# Shaping a minibinder against an HD-GYP domain protein

The target was an HD-GYP domain-containing protein from Deinococcus radiotolerans.

Target sequence: MSSPARLADLAAPAPWRQLRRLARRAEAPSTHAEQHMDRVGHLSALIAQAYGLSAQDAQHLGQAATVHDIGKVVIPASILKKPGPLTLEEFEVIKTHCRAGANLLWGHTPLQRLAAEIALSHHERWDGQGYPYGWAGTQTPVSARIVAVADVFDALTRDRPYKRAWSRAQALREIATQAGQHFDPAVVAAFKTVLGLTLH

Starting binder sequence: MDEFIEIAEILLGRDNYKEKIAKRLGAKDPEDLLEKISEKLSKLSDEDPLKRILLALFMKYKIENPKIFREFEEKARKRR

Backbone model:
């Protein structure tokens, strides 16, 4: 069976296929951009199902999660690719990808609306210290709360400039310590279930 | 949809997108470019993907050229 993101791509209307292509290219030249998008989508769908969403809703959430960073298209390359720490002003520019992505993805279909809300809010934190709005708790839609965990797990478990990949167990422990702070405790519980099934 | 794809490709080009979009829209200078984009946006529904990619272009321009964008907004406000 093809991956959920690949099946969804084949079934999607022309606008969705072009949005996926734009999202992939917005993350280039980072290596493995398509694999990252697919992994985040797949893990998000698994977490959503463990959380209690229907199979159909979990599948849609997984599709929508693949394009969460499409708004990077508006970020200047000099900021996006900067090898060192960002200044406060540069960080404010980075934050704009949330609203830009939501704007690009918004539409009338359930998939478009879901993708837009994820793009907008996937950097909100359970404790309210995130962006762009500082939403706390359930002010952030569950879709974005799920994607936040999947996105961080992928980032922790992949090699990056100046950082070696963590083991899955190390990443799980880090995410678990952030339950109630960065992450929704209920989403972390679902995530642990998903990883528990794959760690054995 | 051809125009959506074309503008998306221009945005992804990143380094010379201003020149390419100015040529695409027939704009002679930065103020004319912003005026032409604004006119295009005013005629599109919120659901149109073309409107969405043009708004992303507007946002990118504002980020990179904040002074020019402020002057454009001030002149647009005075005309209203």
């Amino acid at each position: 069976m093809s991956s959920p993101a690949r099946l969804a791509d084949l079934a999607a209307p022309a606008p969705w296929r072009q949005l996926r292509r734009l999202a992939r290219r917005a993350e280039a030249p980072s290596t493995h951009a398509e694999q990252h998008m697919d992994r985040v989508g797949h893990l998000s769908a698994l977490i959503a199902q463990a959380y209690g969403l229907s199979a159909q809703d979990a599948q849609h959430l997984g599709q929508a999660a693949t394009v969460h960073d499409i708004g990077k298209v508006v970020i200047p390359a000099s900021i996006l690719k900067k090898p060192g720490p960002l200044t406060l002003e540069e960080f404010e520019v980075i934050k704009t990808h949330c609203r830009a992505g939501a704007n690009l993805l918004w539409g009338h279909t359930p998939l478009q609306r879901l993708a837009a809300e994820i793009a907008l809010s996937h950097h909100e934190r359970w404790d309210g210290q995130g962006y762009p709005y500082g939403w706390a708790g359930t002010q952030t839609p569950v879709s974005a709360r799920i994607v936040a965990v999947a996105d961080v797990f992928d980032a922790l478990t992949r090699d990056r400039p100046y950082k070696r990949a963590w083991s899955r167990a190390q990443a799980l422990r880090e995410i678990a310590t952030q339950a109630g702070q960065h992450f929704d405790p209920a989403v972390v519980a679902a995530f642990k279930t998903v990883l528990g099934l794959t760690l054995h | 949809m051809d125009e959506f794809i074309e503008i998306a490709e221009i945005l992804l080009g990143r380094d010379n997108y201003k020149e390419k979009i100015a040529k695409r829209l027939g704009a002679k200078d930065p103020e004319d470019l912003l005026e032409k984009i604004s006119e295009k946006l005013s005629k599109l529904s919120d659901e149109d993907p073309l409107k969405r990619i043009l708004l992303a272009l507007f946002m990118k321009y504002k980020i990179e050229n904040p002074k020019i964008f402020r002057e454009f907004e001030e002149k647009a406000r005075k005309r209203r």

All structures and effects on binding were predictions, not measurements.

## 1. Leu12Trp/Glu47Lys/Arg52His

This mutant ranked lower than the starting design and could not be placed reliably on the target. In the original binder, Leu12 lay against target Leu22, Arg25, Ala26 and Val73, while binder Glu47 and Arg52 hydrogen-bonded to target His108 and Asn103, respectively. With all three replaced together, no single change could be blamed.

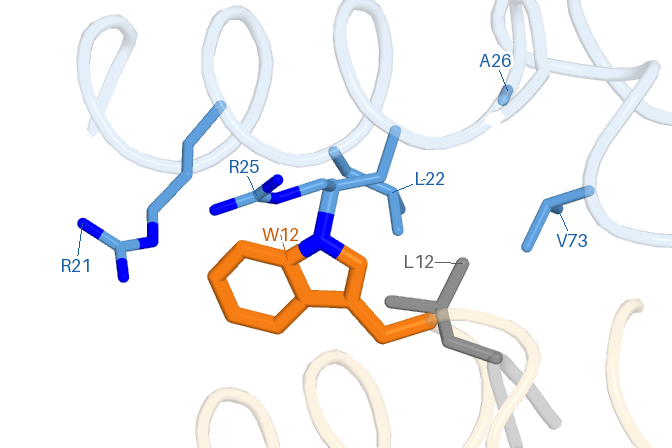
Binder Leu12Trp, with the old side chain gray, the new one orange, and target residues including Leu22, Arg25 and Val73 blue. In every panel, a dashed line is a polar contact in that particular model; a bond that most other predictions lack is treated as absent in the text.

## 2. Leu12Glu

Leu12Glu ranked far higher and became the working design. On the binder's first helix, glutamate gave up leucine's contacts with target Ala26 and Val73 but still lay against Leu22 and Arg25. It added a salt bridge to target Arg21, a hydrogen bond to Gln18 and a backbone hydrogen bond to Arg25. Nearby, binder Phe4 gained contact with target Pro15, while binder Glu9 lost its salt bridge to target Arg25. Glutamate probably suited this arginine-rich patch because its methylene groups preserved packing while its carboxylate found polar partners.

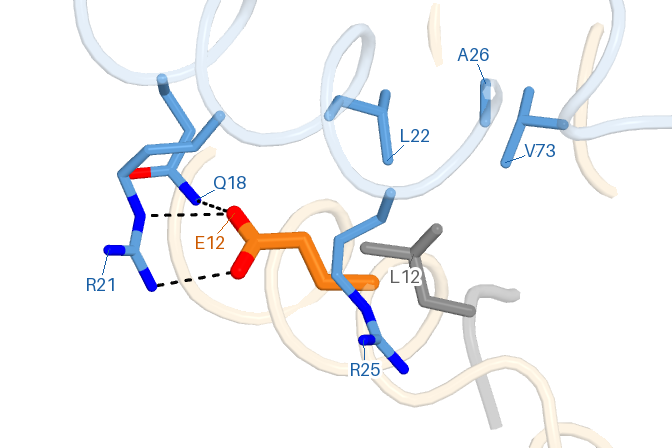
Binder Leu12Glu among target Gln18, Arg21, Leu22 and Arg25.

## 3. Ile7Leu/Glu47Asp/Arg52Lys

Together, these conservative changes were computed to be strongly unfavorable. The binder's shorter Asp47 lost contact with target Trp106, and binder Lys52 traded hydrogen bonds to target Asn103 for one to the Trp106 backbone. Binder position 7 made no lasting contact with either side chain. Preserving chemical class did not guarantee a harmless result, though the cause remained unresolved.

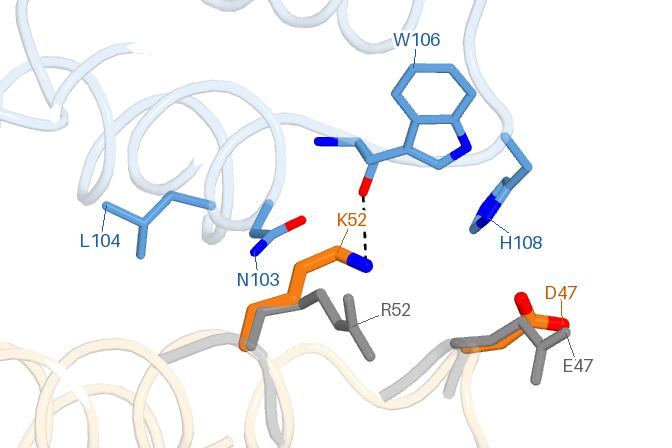
Binder Arg52Lys/Glu47Asp beside target Asn103, Leu104, Trp106 and His108.

## 4. Glu9Gln/Leu11Phe/Glu12Ile

The mutant ranked far lower, with no dependable binding geometry. Isoleucine could not reproduce the salt bridge from binder Glu12 to target Arg21, and Glu9Gln removed another negative charge nearby. Lost charge pairing was a plausible cause, but added bulk at binder position 11, near target Val73, may also have mattered.

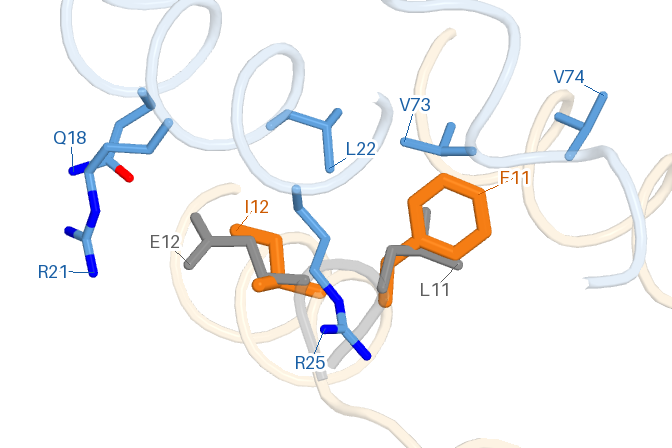
Binder Glu12Ile/Leu11Phe near target Arg21, Leu22, Arg25 and Val73.

## 5. Glu12Ala

Trimming binder Glu12 to alanine was computed to be unfavorable. Alanine still touched target Arg25 but lost the salt bridge to Arg21, the hydrogen bond to Gln18 and the packing against Leu22. Binder Glu9 regained its salt bridge to target Arg25, apparently without making up the difference.

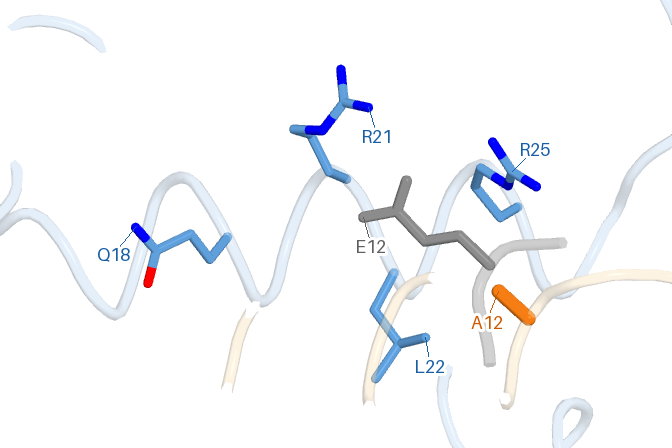
Binder Glu12Ala facing target Gln18, Arg21, Leu22 and Arg25.

## 6. Arg14Lys/Pro49Leu/Leu55Val/Glu73Phe

This combination ranked far below the working design. In the binder's fourth helix, Leu49 reached target Pro15, but Val55 lost contact with target Asn103, and binder Arg52 lost a hydrogen bond to that residue. Binder Lys14 only grazed the target, and Phe73 had no stable partner there. A looser fit around target Asn103 may have contributed.

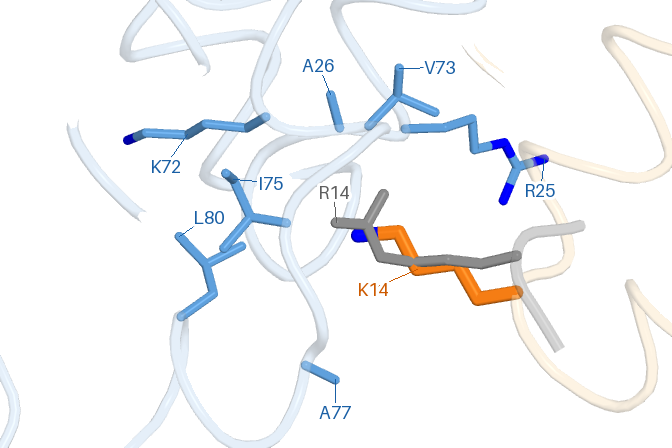
Binder Arg14Lys with target Arg25, Ala26, Lys72 and Val73.

## 7. Glu47Asp/Leu55Glu/Ile63His

These changes were computed to be favorable, and all three joined Leu12Glu in the working design. On the binder's fourth helix, His63 kept isoleucine's contacts with target Val74 and Pro76, reached Val93 and hydrogen-bonded to Thr96. Binder Glu55 replaced simple packing against target Asn103 with a hydrogen bond, while binder Asp47 only brushed target Trp106 and His108.

Some contacts disappeared, including that of binder Met59 with target Ala100. Giving polar target residues polar partners plausibly outweighed such losses, although no change was isolated.

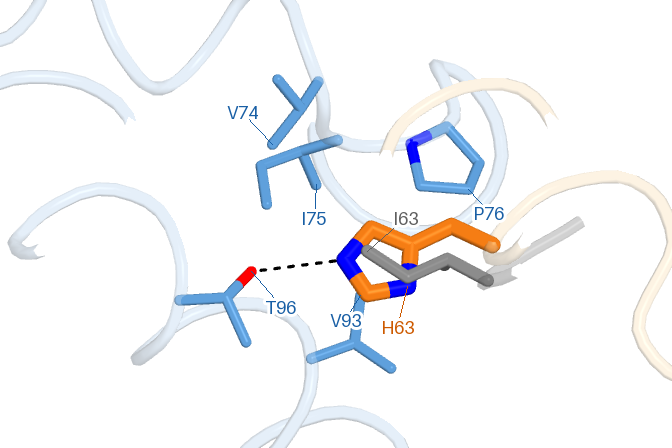
Binder Ile63His among target Val74, Pro76, Val93 and Thr96.

## 8. Ala8Leu

Ala8Leu ranked far lower. On the binder's first helix, alanine had only skimmed target Gln18 and Leu22, whereas leucine rested against both. The added contact did not explain the result; perhaps the larger side chain hindered the helix from seating well.

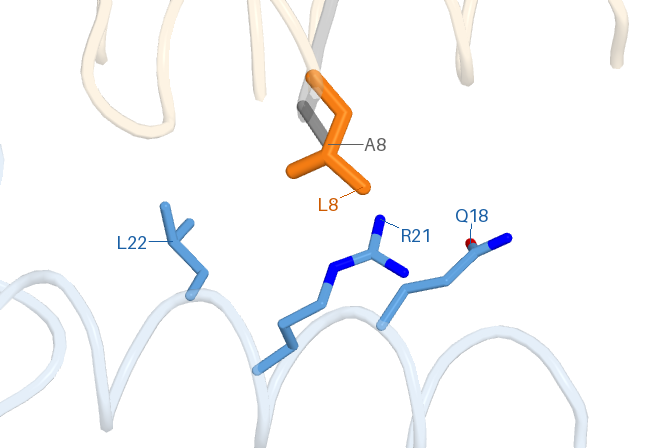
Binder Ala8Leu opposite target Gln18, Arg21 and Leu22.

## 9. Arg52Lys

Alone, Arg52Lys left the ranking essentially unchanged and was not kept. The binder's arginine had hydrogen-bonded to target Asn103, whereas lysine bonded to the backbone of target Trp106. Either long, positive side chain seemed able to find a comparable partner.

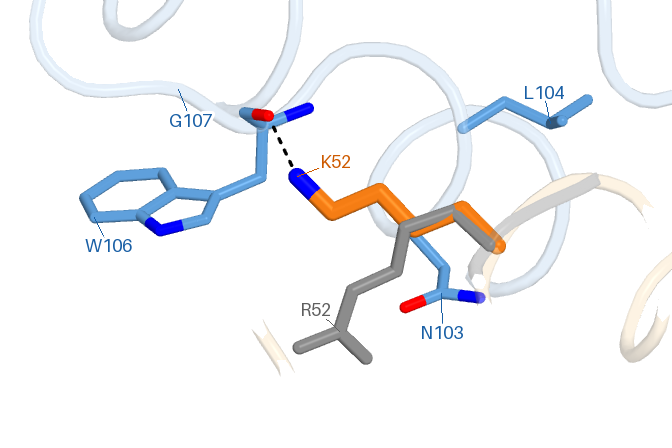
Binder Arg52Lys beside target Asn103, Leu104 and Trp106.

## 10. Phe4Ala/Ala8Gly/Glu12Asn/Asp46Asn

This set was computed to be highly unfavorable and yielded no trustworthy complex. It removed the binder's Phe4 ring, which had covered target Ala14, Pro15 and Gln18, and the Glu12 charge that paired with target Arg21. Glycine may also have destabilized the first helix. Binder Asp46 had made only marginal contact with target Trp106.

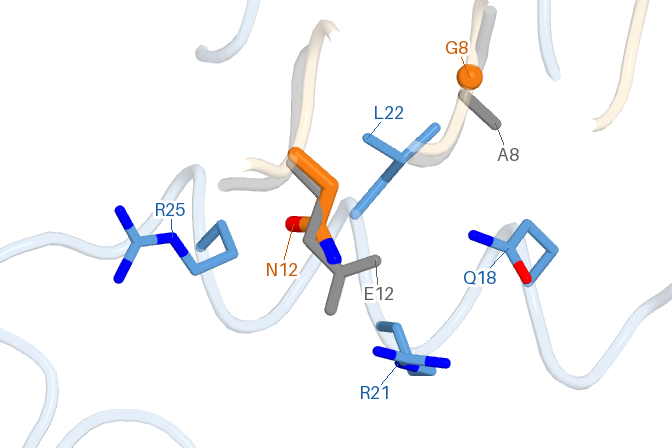
Binder Glu12Asn/Ala8Gly, overlaid on the earlier design's pose, with target Gln18, Arg21, Leu22 and Arg25.

## 11. Glu12Asp/Arg52Leu/Met59Leu/Glu64Asp

The mutant ranked much lower and docked differently. Binder Asp12 paired with target Arg99 instead of Arg21, and binder Leu52 left target Asn103 for Arg25 and Val73. Binder Leu59 moved from target Val74 to Gln18 and Leu19, while binder position 64 lost target Pro76. These contacts reflected a repositioned binder, so they said little about each change at its original site.

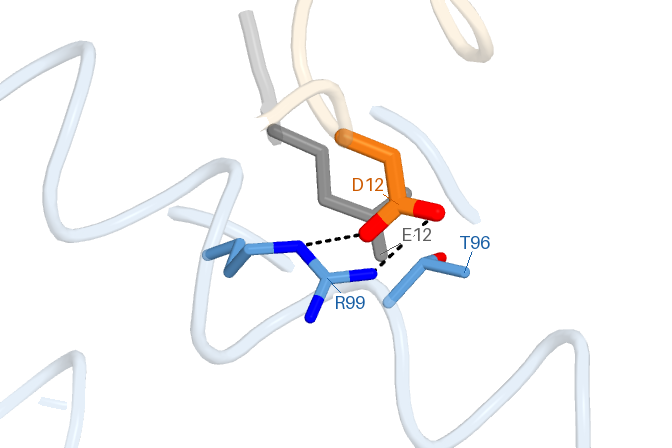
Binder Glu12Asp near target Thr96 and Arg99, with the old binder overlaid on the new pose.

## 12. Ile5Phe/Ala8Pro/Asp47Arg/Ile53His

These changes ranked far lower and left the binder's placement uncertain. All four original residues had touched the target only lightly. Proline could have disrupted the binder's first helix, although the charge reversal near target Trp106 and His108, or either new ring, could also have contributed.

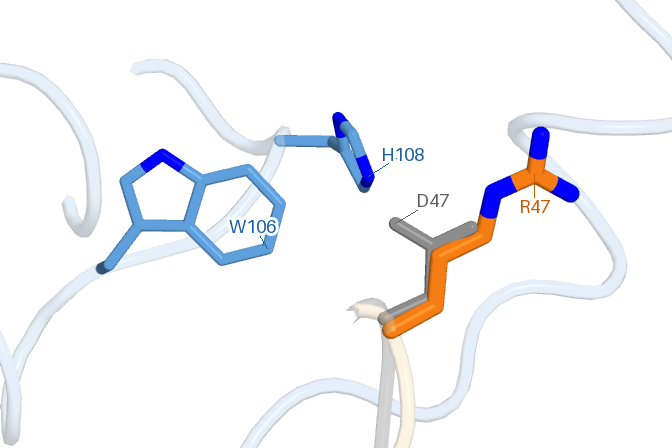
Binder Asp47Arg, superimposed on the earlier design's pose, beside target Trp106 and His108.

## 13. Ile5Glu

Ile5Glu ranked about level with the working design and was not adopted. Glutamate turned a glancing contact with target Gln18 into packing and a hydrogen bond, while binder Met1 lost contact with target Pro15. A new hydrogen bond thus brought no clear predicted gain.

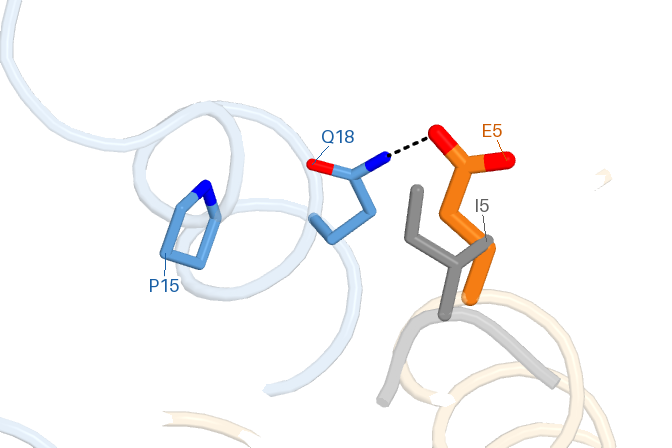
Binder Ile5Glu next to target Pro15 and Gln18.

## 14. Phe4Asn/Ala8Ser/Glu55Arg/Glu64Asn

This mutant was computed to be very unfavorable, and no convincing complex emerged. It removed the binder's aromatic ring beside target Pro15, reversed the charge facing target Asn103, and shortened the side chain against target Pro76. Any of these losses, or the added hydroxyl at binder position 8, might have mattered.

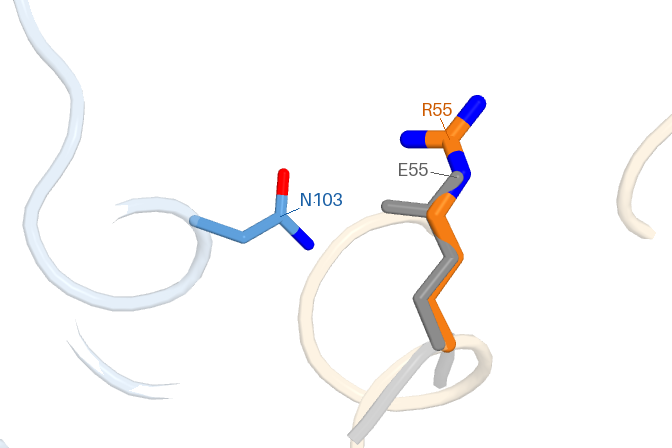
Binder Glu55Arg, placed on the earlier design's pose, facing target Asn103.

## 15. Met1Ile/Ala8Tyr/Glu55Leu/Ala56Phe

The combination ranked far lower and had no well-defined docking position. Binder Ala8 had sat near target Gln18 and Leu22, and binder Ala56 against target Leu104, so aromatic rings may have crowded both sites, consistent with Ala8Leu. Binder Leu55 also lacked glutamate's ability to form a side-chain hydrogen bond with target Asn103.

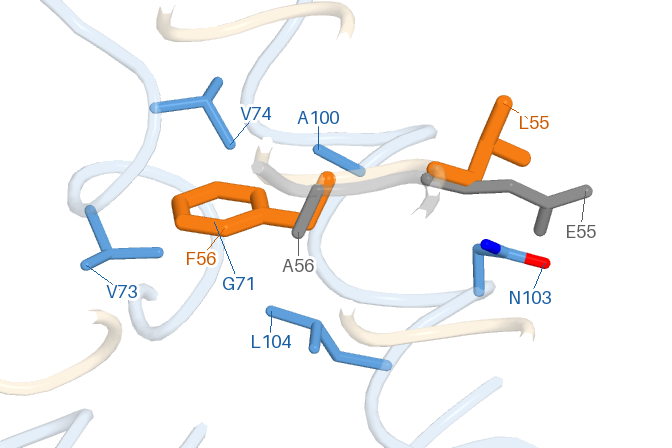
Binder Ala56Phe/Glu55Leu, overlaid on the earlier design's pose, near target Val74, Asn103 and Leu104.

## 16. Phe4Asn/Leu11Lys/Arg52Leu/Glu64Asn

Together these were computed to be strongly unfavorable, and the complex could not be modelled reliably. The binder lost its Phe4 ring and the arginine that had bonded to target Asn103. Binder Lys11 also introduced charge where leucine had bordered nonpolar target Leu22 and Val73. The individual effects could not be separated.

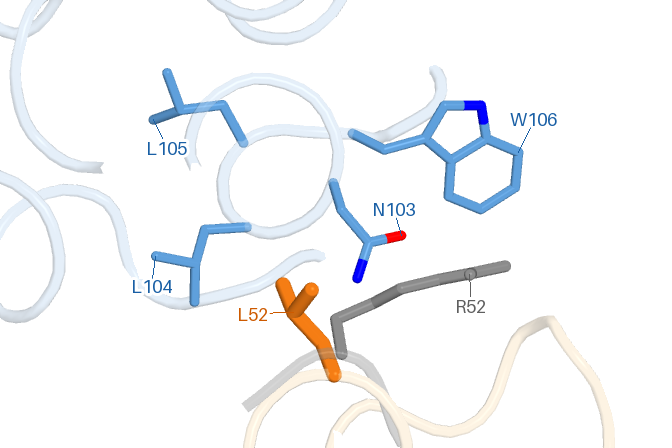
Binder Arg52Leu, superimposed on the earlier design's pose, with target Asn103, Leu104 and Trp106.

## 17. Asn16Lys/Arg52Lys/Met59Leu/Phe69Tyr

This mutant ranked higher, and all four changes were kept. Binder Lys52 lay against target Asn103 and Leu104, hydrogen-bonding to the Trp106 backbone instead of Asn103. Binder Leu59 preserved methionine's contact with target Val74, while binder Lys16 and Tyr69 made no persistent target contact.

Elsewhere, binder Glu12 regained target Leu22, and binder Arg14 bonded to the backbone of target Ala26. Since Arg52Lys alone had been neutral, the gain probably required at least one of its companions.

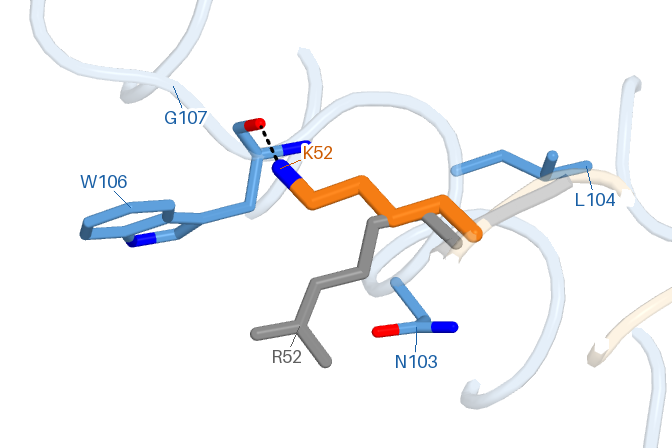
Binder Arg52Lys alongside target Asn103, Leu104, Trp106 and Gly107.

## The final design and what the target favored

Mutant 17 was the best design overall. It ranked far higher than the start, had a confidently predicted interface, and carried Leu12Glu/Asn16Lys/Glu47Asp/Arg52Lys/Leu55Glu/Met59Leu/Ile63His/Phe69Tyr.

Final binder sequence: MDEFIEIAEILEGRDKYKEKIAKRLGAKDPEDLLEKISEKLSKLSDDDPLKKILEALFLKYKHENPKIYREFEEKARKRR

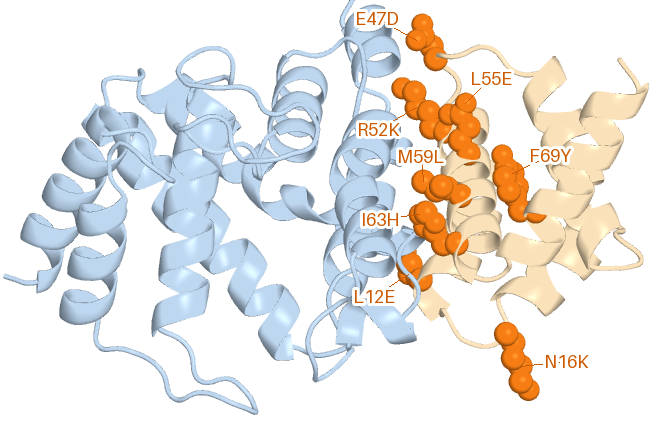
The final complex, with the target pale blue, the binder pale orange, and side chains differing from the start as orange spheres.

On the binder's first helix, the predictions most clearly favored glutamate at position 12, pairing with target Arg21 while lying along Leu22 and Arg25. They also favored a small alanine at binder position 8. Binder Phe4 covered target Pro15, and every mutant lacking it ranked far lower, though each carried other changes.

On the binder's fourth helix, the favored designs combined hydrogen bonding with nonpolar packing. They placed lysine or arginine at 52 near target Asn103 and Trp106, glutamate at 55 toward target Asn103, and histidine at 63 toward target Thr96, although the last two were only tested together with Glu47Asp. Alanine at binder position 56 met target Leu104, and leucine or methionine at 59 covered target Val74.

The predictions argued most directly against enlarging binder Ala8 or removing the Glu12 carboxylate. More tentatively, from combined changes, they disfavored proline or glycine within the first helix, a bulky ring at position 56, and a nonpolar side chain at position 52.